Engineer: What is the starting design, and how does it sit? It is a nanobody against a DUF3240 domain-containing protein from Halothiobacillus.

Target: MTPNAVRLDLISPRELEADLTDWLTEHQPEAPLLVTHVNGHNDASRPMTIAEQVAGTLPLIRLSLTTNEETARRLLASLATDYAGSGVRWSMWPVETGRV

Starting nanobody: QVQLQESGGGLVQAGGSLRLSCAASGHTDSIRAMGWFRQAPGKEREFVGAIFWRSGFTSYADSVKDRFTISRDNAKNTVYLEMNNLKPEDTAVYYCAALPESRYGPFRPEKYGYWGQGTQVTVSS

Modelled complex:
Amino acid sequence: MTPNAVRLDLISPRELEADLTDWLTEHQPEAPLLVTHVNGHNDASRPMTIAEQVAGTLPLIRLSLTTNEETARRLLASLATDYAGSGVRWSMWPVETGRV
Amino acid sequence: QVQLQESGGGLVQAGGSLRLSCAASGHTDSIRAMGWFRQAPGKEREFVGAIFWRSGFTSYADSVKDRFTISRDNAKNTVYLEMNNLKPEDTAVYYCAALPESRYGPFRPEKYGYWGQGTQVTVSS
């Protein structure tokens, strides 16, 4: 049980999946990581290629982990240092979590 | 084990364009990303943009987004920085750099292992 648990989501261009996954593993080796492939609509995180303009979507990933808020804030500070300019966005929210 | 050589710098009037080249030689098959950085007098080296070597994904600093374009010639180990609508604040020494596959953080200069000598870009008002 993790007191003050938060879900932290990172939204990233799909091309950065391996880089960000390895980075998160380095910074939080104990936290399970979920990766979801998504298509972004009305997303301006980077200029679209010609193929993406034709498709009308931007290929993105969502990287999700659950941790405590203090740890999430430290990760975000390190992310800002290592990934400024990348277009990676984040959100976090409180969660109740457990195992069965 | 990677050598980088920039070229194409010079003096240009505001609103003008330049194209910088960065020729890579050596063990270029072990590169994760190529980055462009710049350093104005009295300032720290700042990120301009990067291209991931295998995927071609590019990302840019907000200050140059929509004006600068990075491309790669796959037949040559050469990366280009096309700079358009240049402004006096773009005046700096421009460096290309290579991020080896063993490292992460392609947007931070301290992560890069190989650097060119730099090329001066001066934008007159």
């Amino acid at each position: 049980m993790t007191p003050n648990a938060v879900r932290l989501d990172l939204i990233s261009p799909r091309e950065l999946e391996a880089d960000l996954t390895d980075w998160l593993t380095e910074h939080q080796p104990e936290a399970p990581l979920l990766v979801t492939h998504v298509n972004g609509h009305n997303d301006a995180s980077r200029p679209m290629t010609i193929a993406e303009q034709v498709a009308g979507t931007l290929p993105l990933i969502r990287l999700s982990l659950t941790t405590n808020e203090e740890t999430a804030r430290r990760l975000l500070a390190s992310l800002a240092t290592d990934y400024a300019g990348s277009g990676v966005r984040w959100s976090m929210w409180p969660v109740e979590t457990g195992r069965v | 084990q990677v050598q980088l050589q920039e070229s194409g710098g010079g003096l240009v009037q505001a609103g003008g364009s330049l194209r910088l080249s960065c020729a890579a030689s050596g063990h270029t098959d072990s590169i994760r990303a190529m980055g462009w950085f710049r350093q104005a007098p009295g300032k720290e080296r700042e990120f301009v943009g990067a291209i991931f070597w295998r995927s071609g994904f590019t990302s840019y600093a907000d200050s140059v987004k929509d004006r600068f374009t990075i491309s790669r010639d796959n037949a040559k180990n050469t990366v280009y920085l096309e700079m358009n609508n240049l402004k006096p604040e773009d005046t700096a020494v421009y460096y290309c750099a290579a991020l080896p596959e063993s490292r992460y953080g392609p947007f931070r200069p301290e992560k890069y292992g190989y650097w060119g000598q730099g090329t001066q870009v001066t934008v007159s008002s």

Analyst: The predictions give it no reliable position on the target. Every structure and binding effect here is computed, and however plausible, none is measured. Residues are numbered sequentially along each chain, without an antibody numbering scheme.

Engineer: What happens with S55G in the binder's CDR2 and E110V in its CDR3?

Analyst: The modelled interaction gets weaker. One mutation removes a hydroxyl and the other a negative charge, but with no dependable pose before or after, contacts cannot explain the loss. We keep the starting sequence.

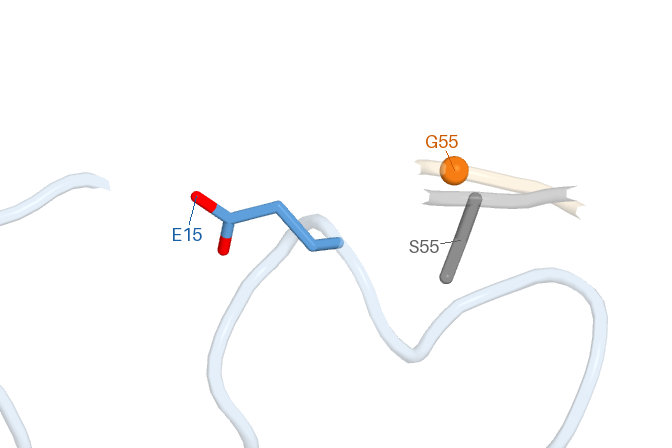
S55G near target E15, with the old binder laid onto the new pose; in all close-ups the old side chain is gray, the new one orange and target residues blue. The close-ups each come from a single predicted structure, whose polar contacts are dashed; some don't hold up in repeat predictions, and the text doesn't count them.

Engineer: And F107S, in CDR3?

Analyst: The modelled interaction gets stronger, and a credible pose appears. Binder S107 hydrogen-bonds to the target's backbone along T81 to A84, pairs its own backbone with that of D82, and rests against A84. A small hydroxyl probably suits this helix end, where a phenyl ring would be bulky and could offer no such bonds. This becomes the working design.

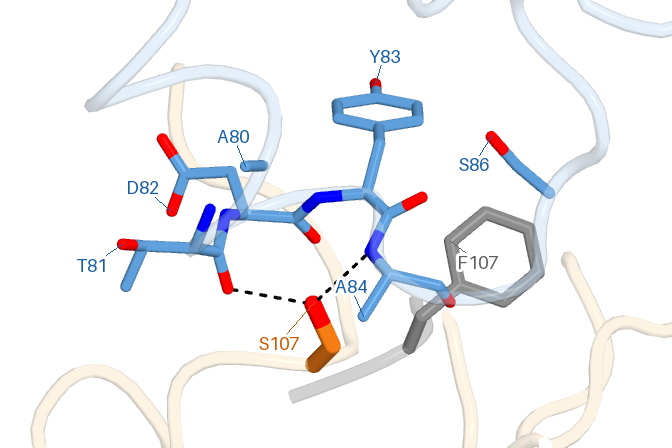
F107S beside target T81, D82, Y83 and A84.

Engineer: What does K111R do, further along CDR3?

Analyst: It leaves the modelled interaction about the same. The lysine has no lasting target contact, whereas the arginine forms a salt bridge with target D82. Binder Y104 also gains contact with target D22, while binder R103 loses target E26. These changes may offset each other, and the mutation is not kept.

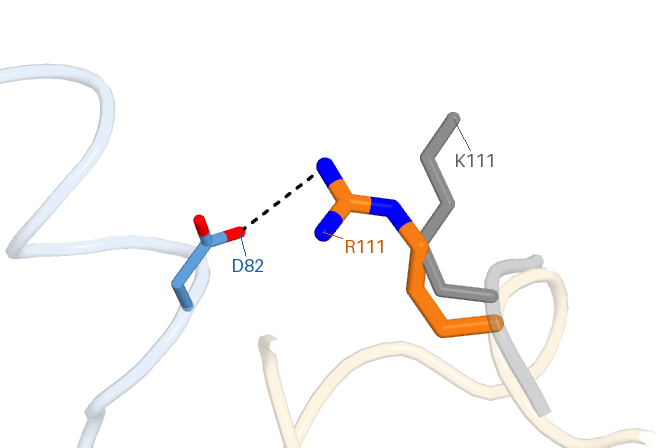
K111R with target D82.

Engineer: How about G105S, also in CDR3?

Analyst: The modelled interaction gets much weaker. Binder G105 hydrogen-bonds through its backbone to target D82, and with serine there the pose is no longer trustworthy. The loop may need glycine's small size or its unusual backbone freedom, so G105 stays.

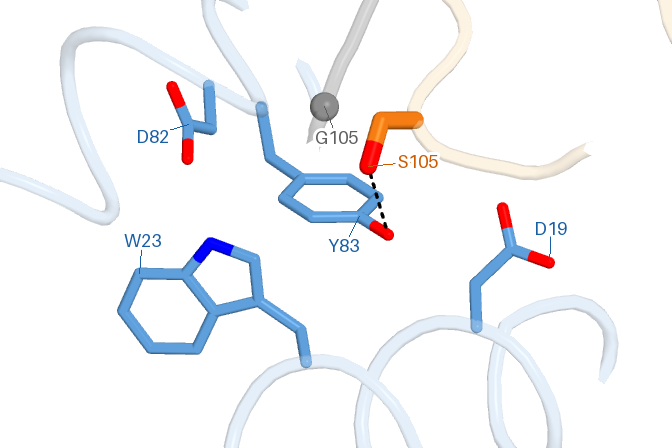
G105S among target D19, W23, D82 and Y83.

Engineer: What if S59Y in CDR2 comes together with K111R?

Analyst: Now the modelled interaction is much stronger. Binder S59 touches target S86, while the larger tyrosine lies against both G85 and S86, an exposed loop that plausibly suits a flat ring. R111 again bridges to target D82.

The pose also shifts. Binder Y104 gains target D22 and E26, and the backbone of binder G105 now bonds to target Y83. Binder F52, S55 and R103 lose their contacts with target Y83, E15 and E26, respectively. Since K111R alone makes little difference, the tyrosine probably matters, though it may need the arginine. Both mutations enter the working design.

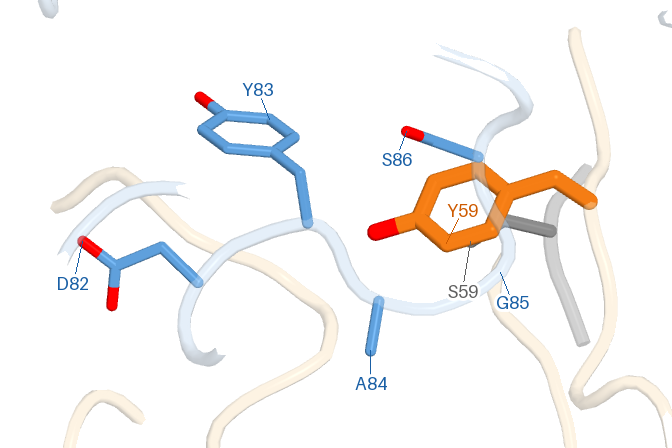
S59Y beside target A84, G85 and S86.

Engineer: What comes of Y104D in CDR3?

Analyst: A much weaker modelled interaction. The tyrosine lies along target D19, D22 and E26, an acidic helix face. Aspartate hydrogen-bonds to target H27 and touches D82, as binder S107 now does too, but it brings negative charge close to E26 and D82. The binder's G105 bond to Y83 and R111 salt bridge both disappear. Repulsion and the missing ring are likely causes, and Y104 is retained.

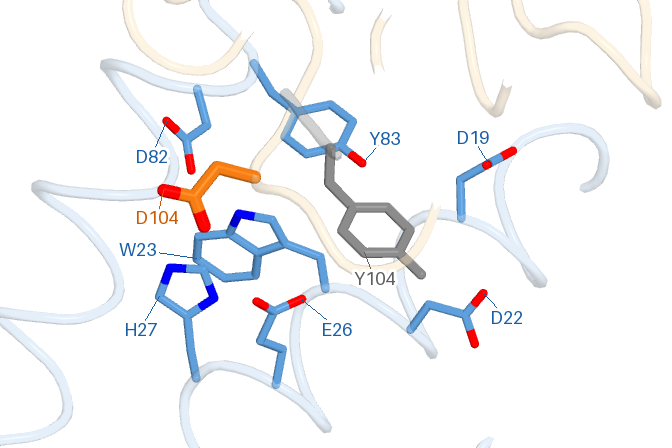
Y104D among target D19, D22, E26, H27 and D82.

Engineer: Suppose CDR2 takes F52L and Y59S.

Analyst: The modelled interaction weakens sharply. Binder F52 sits against target L16 and D19, which leucine only grazes, and serine at 59 keeps target G85 but loses S86. Binder S55 and F57 pick up contacts and S107 bonds to the target's T81 backbone, but both G105 and S107 lose their hold on target Y83. Losing aromatic surface probably hurts, though the blame cannot be divided between the mutations. Neither is kept.

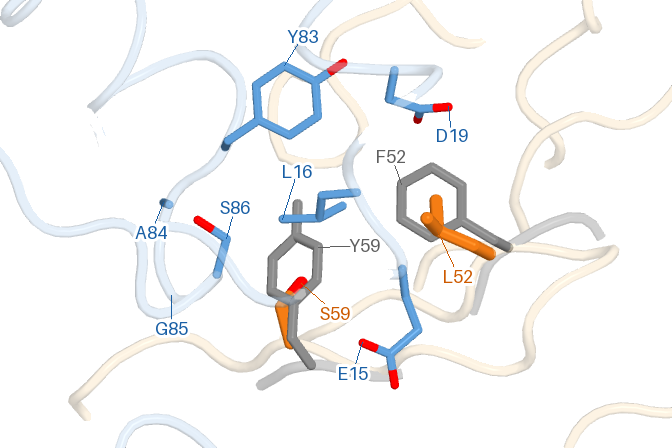
F52L and Y59S with target L16, D19, G85 and S86.

Engineer: Does Y104E, with its longer side chain, behave differently from the aspartate?

Analyst: It too makes the modelled interaction much weaker. Glutamate gives up the ring's contacts along the helix and puts its charge near target D82. Binder R103 moves against target D22 and E26, but G105 loses its bond to target Y83. Extra length does not seem to relieve the charge mismatch, so tyrosine stays.

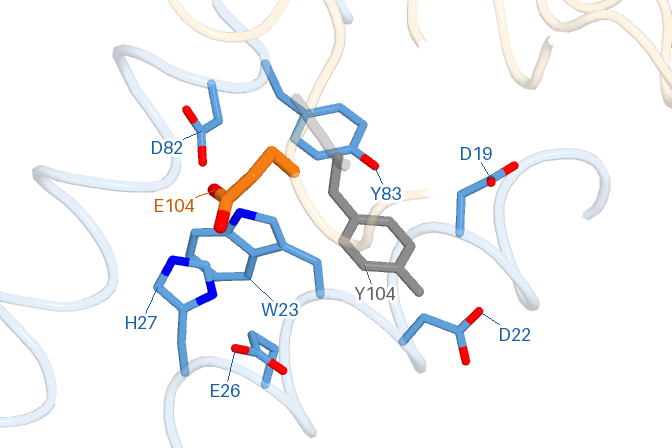
Y104E among target D19, D22, E26 and D82.

Engineer: What about F52M with G105D?

Analyst: The modelled interaction becomes far weaker, with no reliable pose left. In the working design, binder F52 covers target L16 and D19, and G105 bonds to target Y83. Methionine swaps the ring for a flexible chain, while aspartate adds bulk and negative charge near an acidic surface. Either could contribute, and both are dropped.

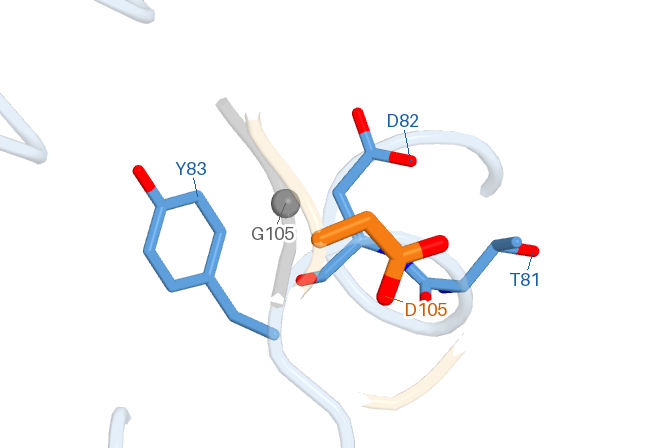
G105D beside target T81, D82 and Y83.

Engineer: And G105S alone, now that Y59 and R111 are present?

Analyst: Again the modelled interaction is much weaker, although a pose survives. Serine keeps the backbone bond to target Y83, and it touches and hydrogen-bonds to D82. However, binder R111 loses its salt bridge to that same aspartate. Even a small side chain seems to disturb the arrangement around D82, and a new hydrogen bond need not be a net gain. Glycine remains.

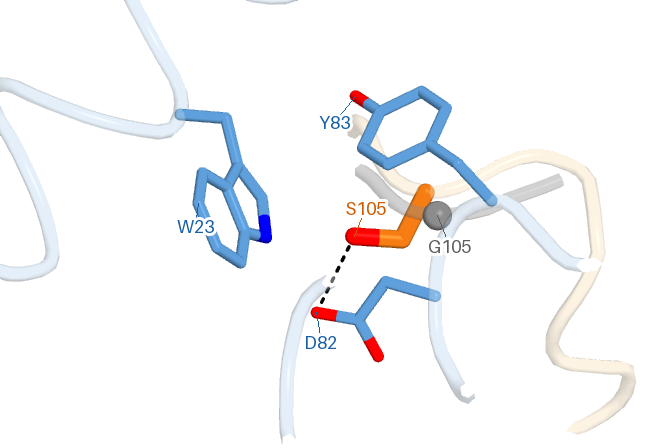
G105S with target W23, D82 and Y83.

Engineer: How does R108N in CDR3 fare?

Analyst: The modelled interaction gets stronger. Binder R108 lies against target T81 and D82 and forms a salt bridge with D82. Asparagine touches the same residues and makes a hydrogen bond instead. The contacts alone do not explain the gain, but with binder R111 already pairing with D82, a compact neutral amide may fit better than another long, positive side chain. N108 joins the working design.

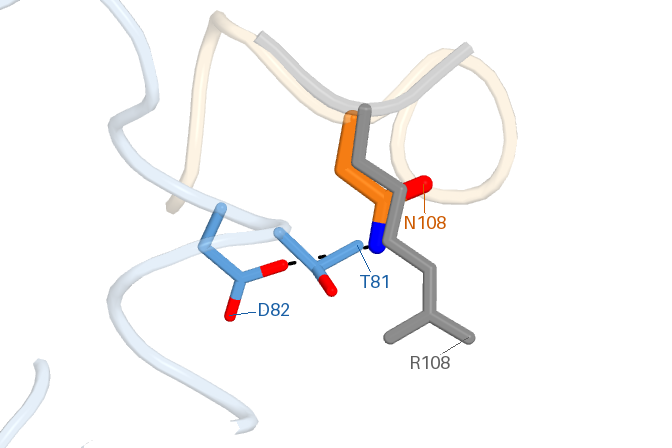
R108N against target T81 and D82.

Engineer: What does Y104E do on that background?

Analyst: The modelled interaction gets far weaker. Here the tyrosine covers target D19, D22, W23 and E26 and hydrogen-bonds to D22. Glutamate loses all this and again sits near target D82. Binder R103 gains D22 and E26, and the G105 bond to Y83 goes, just as before. We keep Y104.

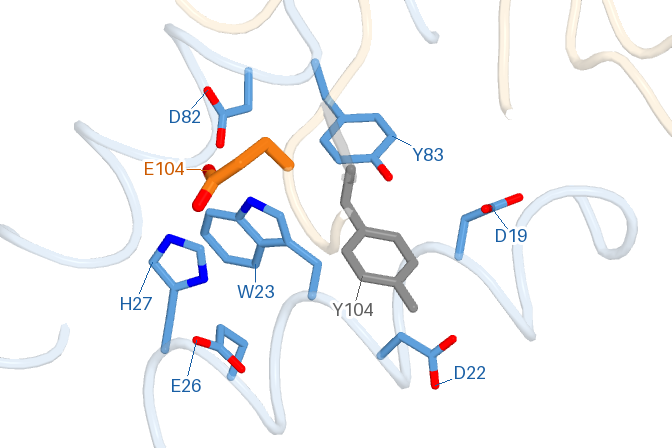
Y104E among target D19, D22, W23, E26 and D82.

Engineer: What about a positive charge next door, with G105R?

Analyst: That makes the modelled interaction much weaker. The binder has no dependable pose, so the glycine's bond to target Y83 has no clear replacement. Although arginine complements the nearby acids in charge, size or backbone shape appears to matter more here. It is not adopted.

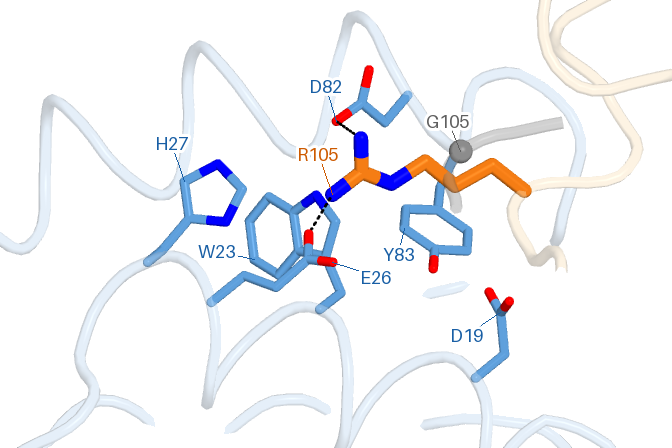
G105R among target D19, W23, E26, D82 and Y83.

Engineer: And S102G, earlier in CDR3?

Analyst: The modelled interaction is essentially unchanged. Serine and glycine both just brush target E26, so the hydroxyl seems to contribute little. The working design keeps S102.

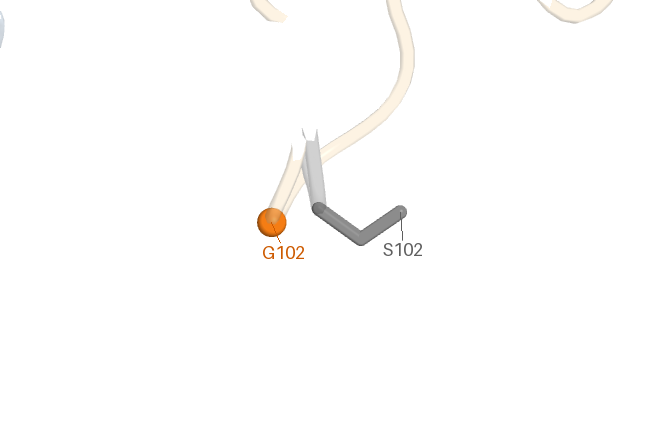
S102G, with no target residue close enough to be drawn.

Engineer: What about S102D at the same spot?

Analyst: Again the modelled interaction holds about level. The faint contact with target E26 goes, and aspartate finds no steady partner. This position probably lies far enough toward the edge to tolerate a negative charge. Serine stays.

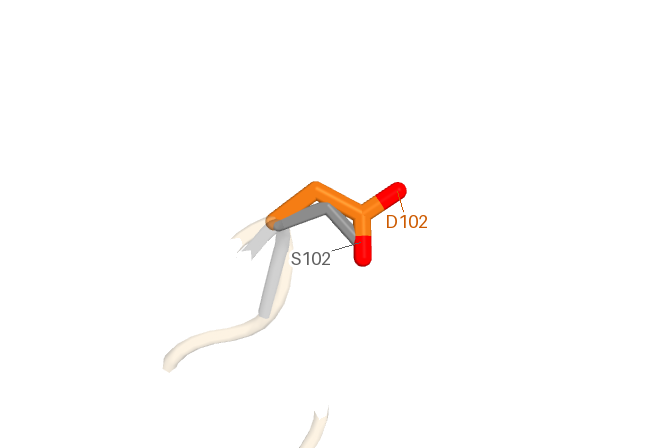
S102D, with no target residue near enough to show.

Engineer: What happens when Y59S is combined with G105S?

Analyst: The modelled interaction weakens greatly, and the pose shifts. Binder residue 59 leaves target G85 and S86 and only skims T81 to A84, while S105 hydrogen-bonds to D82 in place of the glycine's bond to Y83. Binder F52 and F57 gain target Y83 and S86, respectively. But binder Y104 loses its bond to D22, P106 its contact with Y83, and S107 its backbone pairing with D82. G105S is harmful by itself, so the share due to Y59S is unclear. Neither is carried forward.

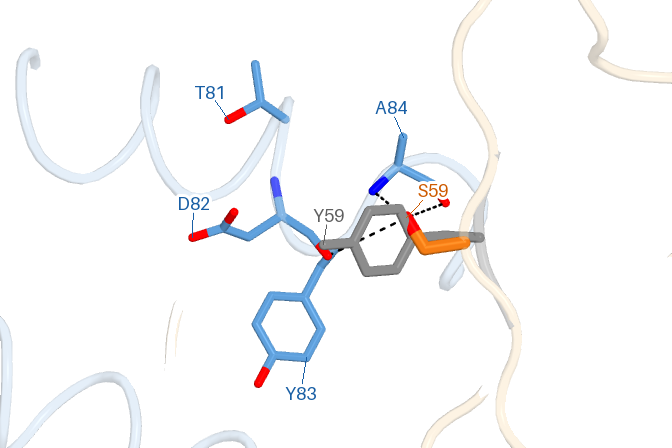
Y59S near target T81, D82, Y83 and A84, with the old binder laid onto the new pose.

Engineer: And R32T in CDR1 with G105L?

Analyst: The modelled interaction is far weaker, and the pose becomes unreliable. Binder R32 forms a salt bridge with target D19, which threonine cannot make, and leucine adds bulk where G105 bonds to target Y83. The other results at 105 suggest leucine could account for the loss, so this variant cannot establish the value of R32. Both mutations are set aside.

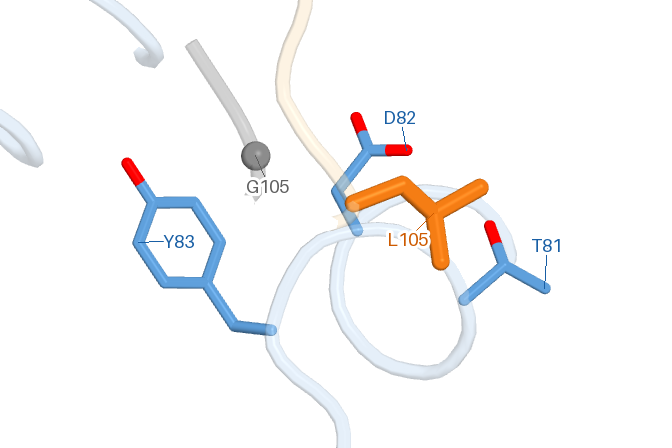
G105L beside target T81, D82 and Y83.

Engineer: Which design comes out best overall?

Analyst: The one carrying S59Y, F107S, R108N and K111R. Its modelled interaction is much stronger than the starting design's, and its interface is predicted with confidence.

Final nanobody: QVQLQESGGGLVQAGGSLRLSCAASGHTDSIRAMGWFRQAPGKEREFVGAIFWRSGFTYYADSVKDRFTISRDNAKNTVYLEMNNLKPEDTAVYYCAALPESRYGPSNPERYGYWGQGTQVTVSS

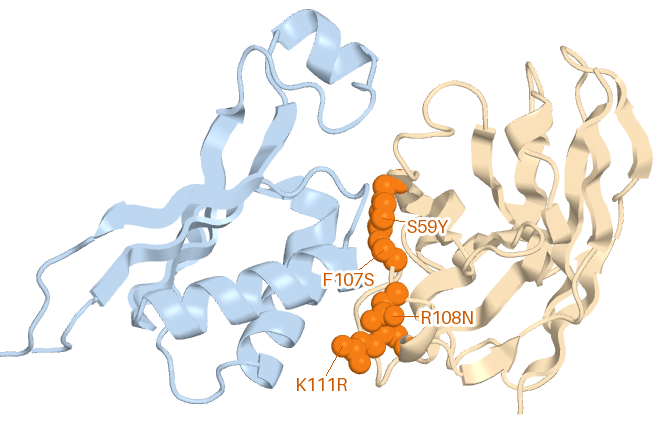
The whole final complex, with the target pale blue, the binder pale orange and side chains that differ from the start as orange spheres.

Engineer: So what does this target want from a binder?

Analyst: The predictions favor a close CDR3 fit against target T81 to A84. In the binder, that means glycine at 105 and proline at 106 against Y83, a small hydroxyl at 107 for the target's backbone, and an amide at 108 with arginine at 111 for D82.

They also favor aromatic rings around that core: binder Y104 along the helix from target D19 to E26, and Y59 over the G85 and S86 loop. Binder F52 covers target L16 and D19, F57 meets P13, E15, L16 and R46, and R32 pairs with D19, though no variant isolates their contributions.

Binder position 102 looks tolerant. The predictions argue against an acid at 104, a return to phenylalanine at 107, giving up both rings at 52 and 59, and replacing the glycine at 105.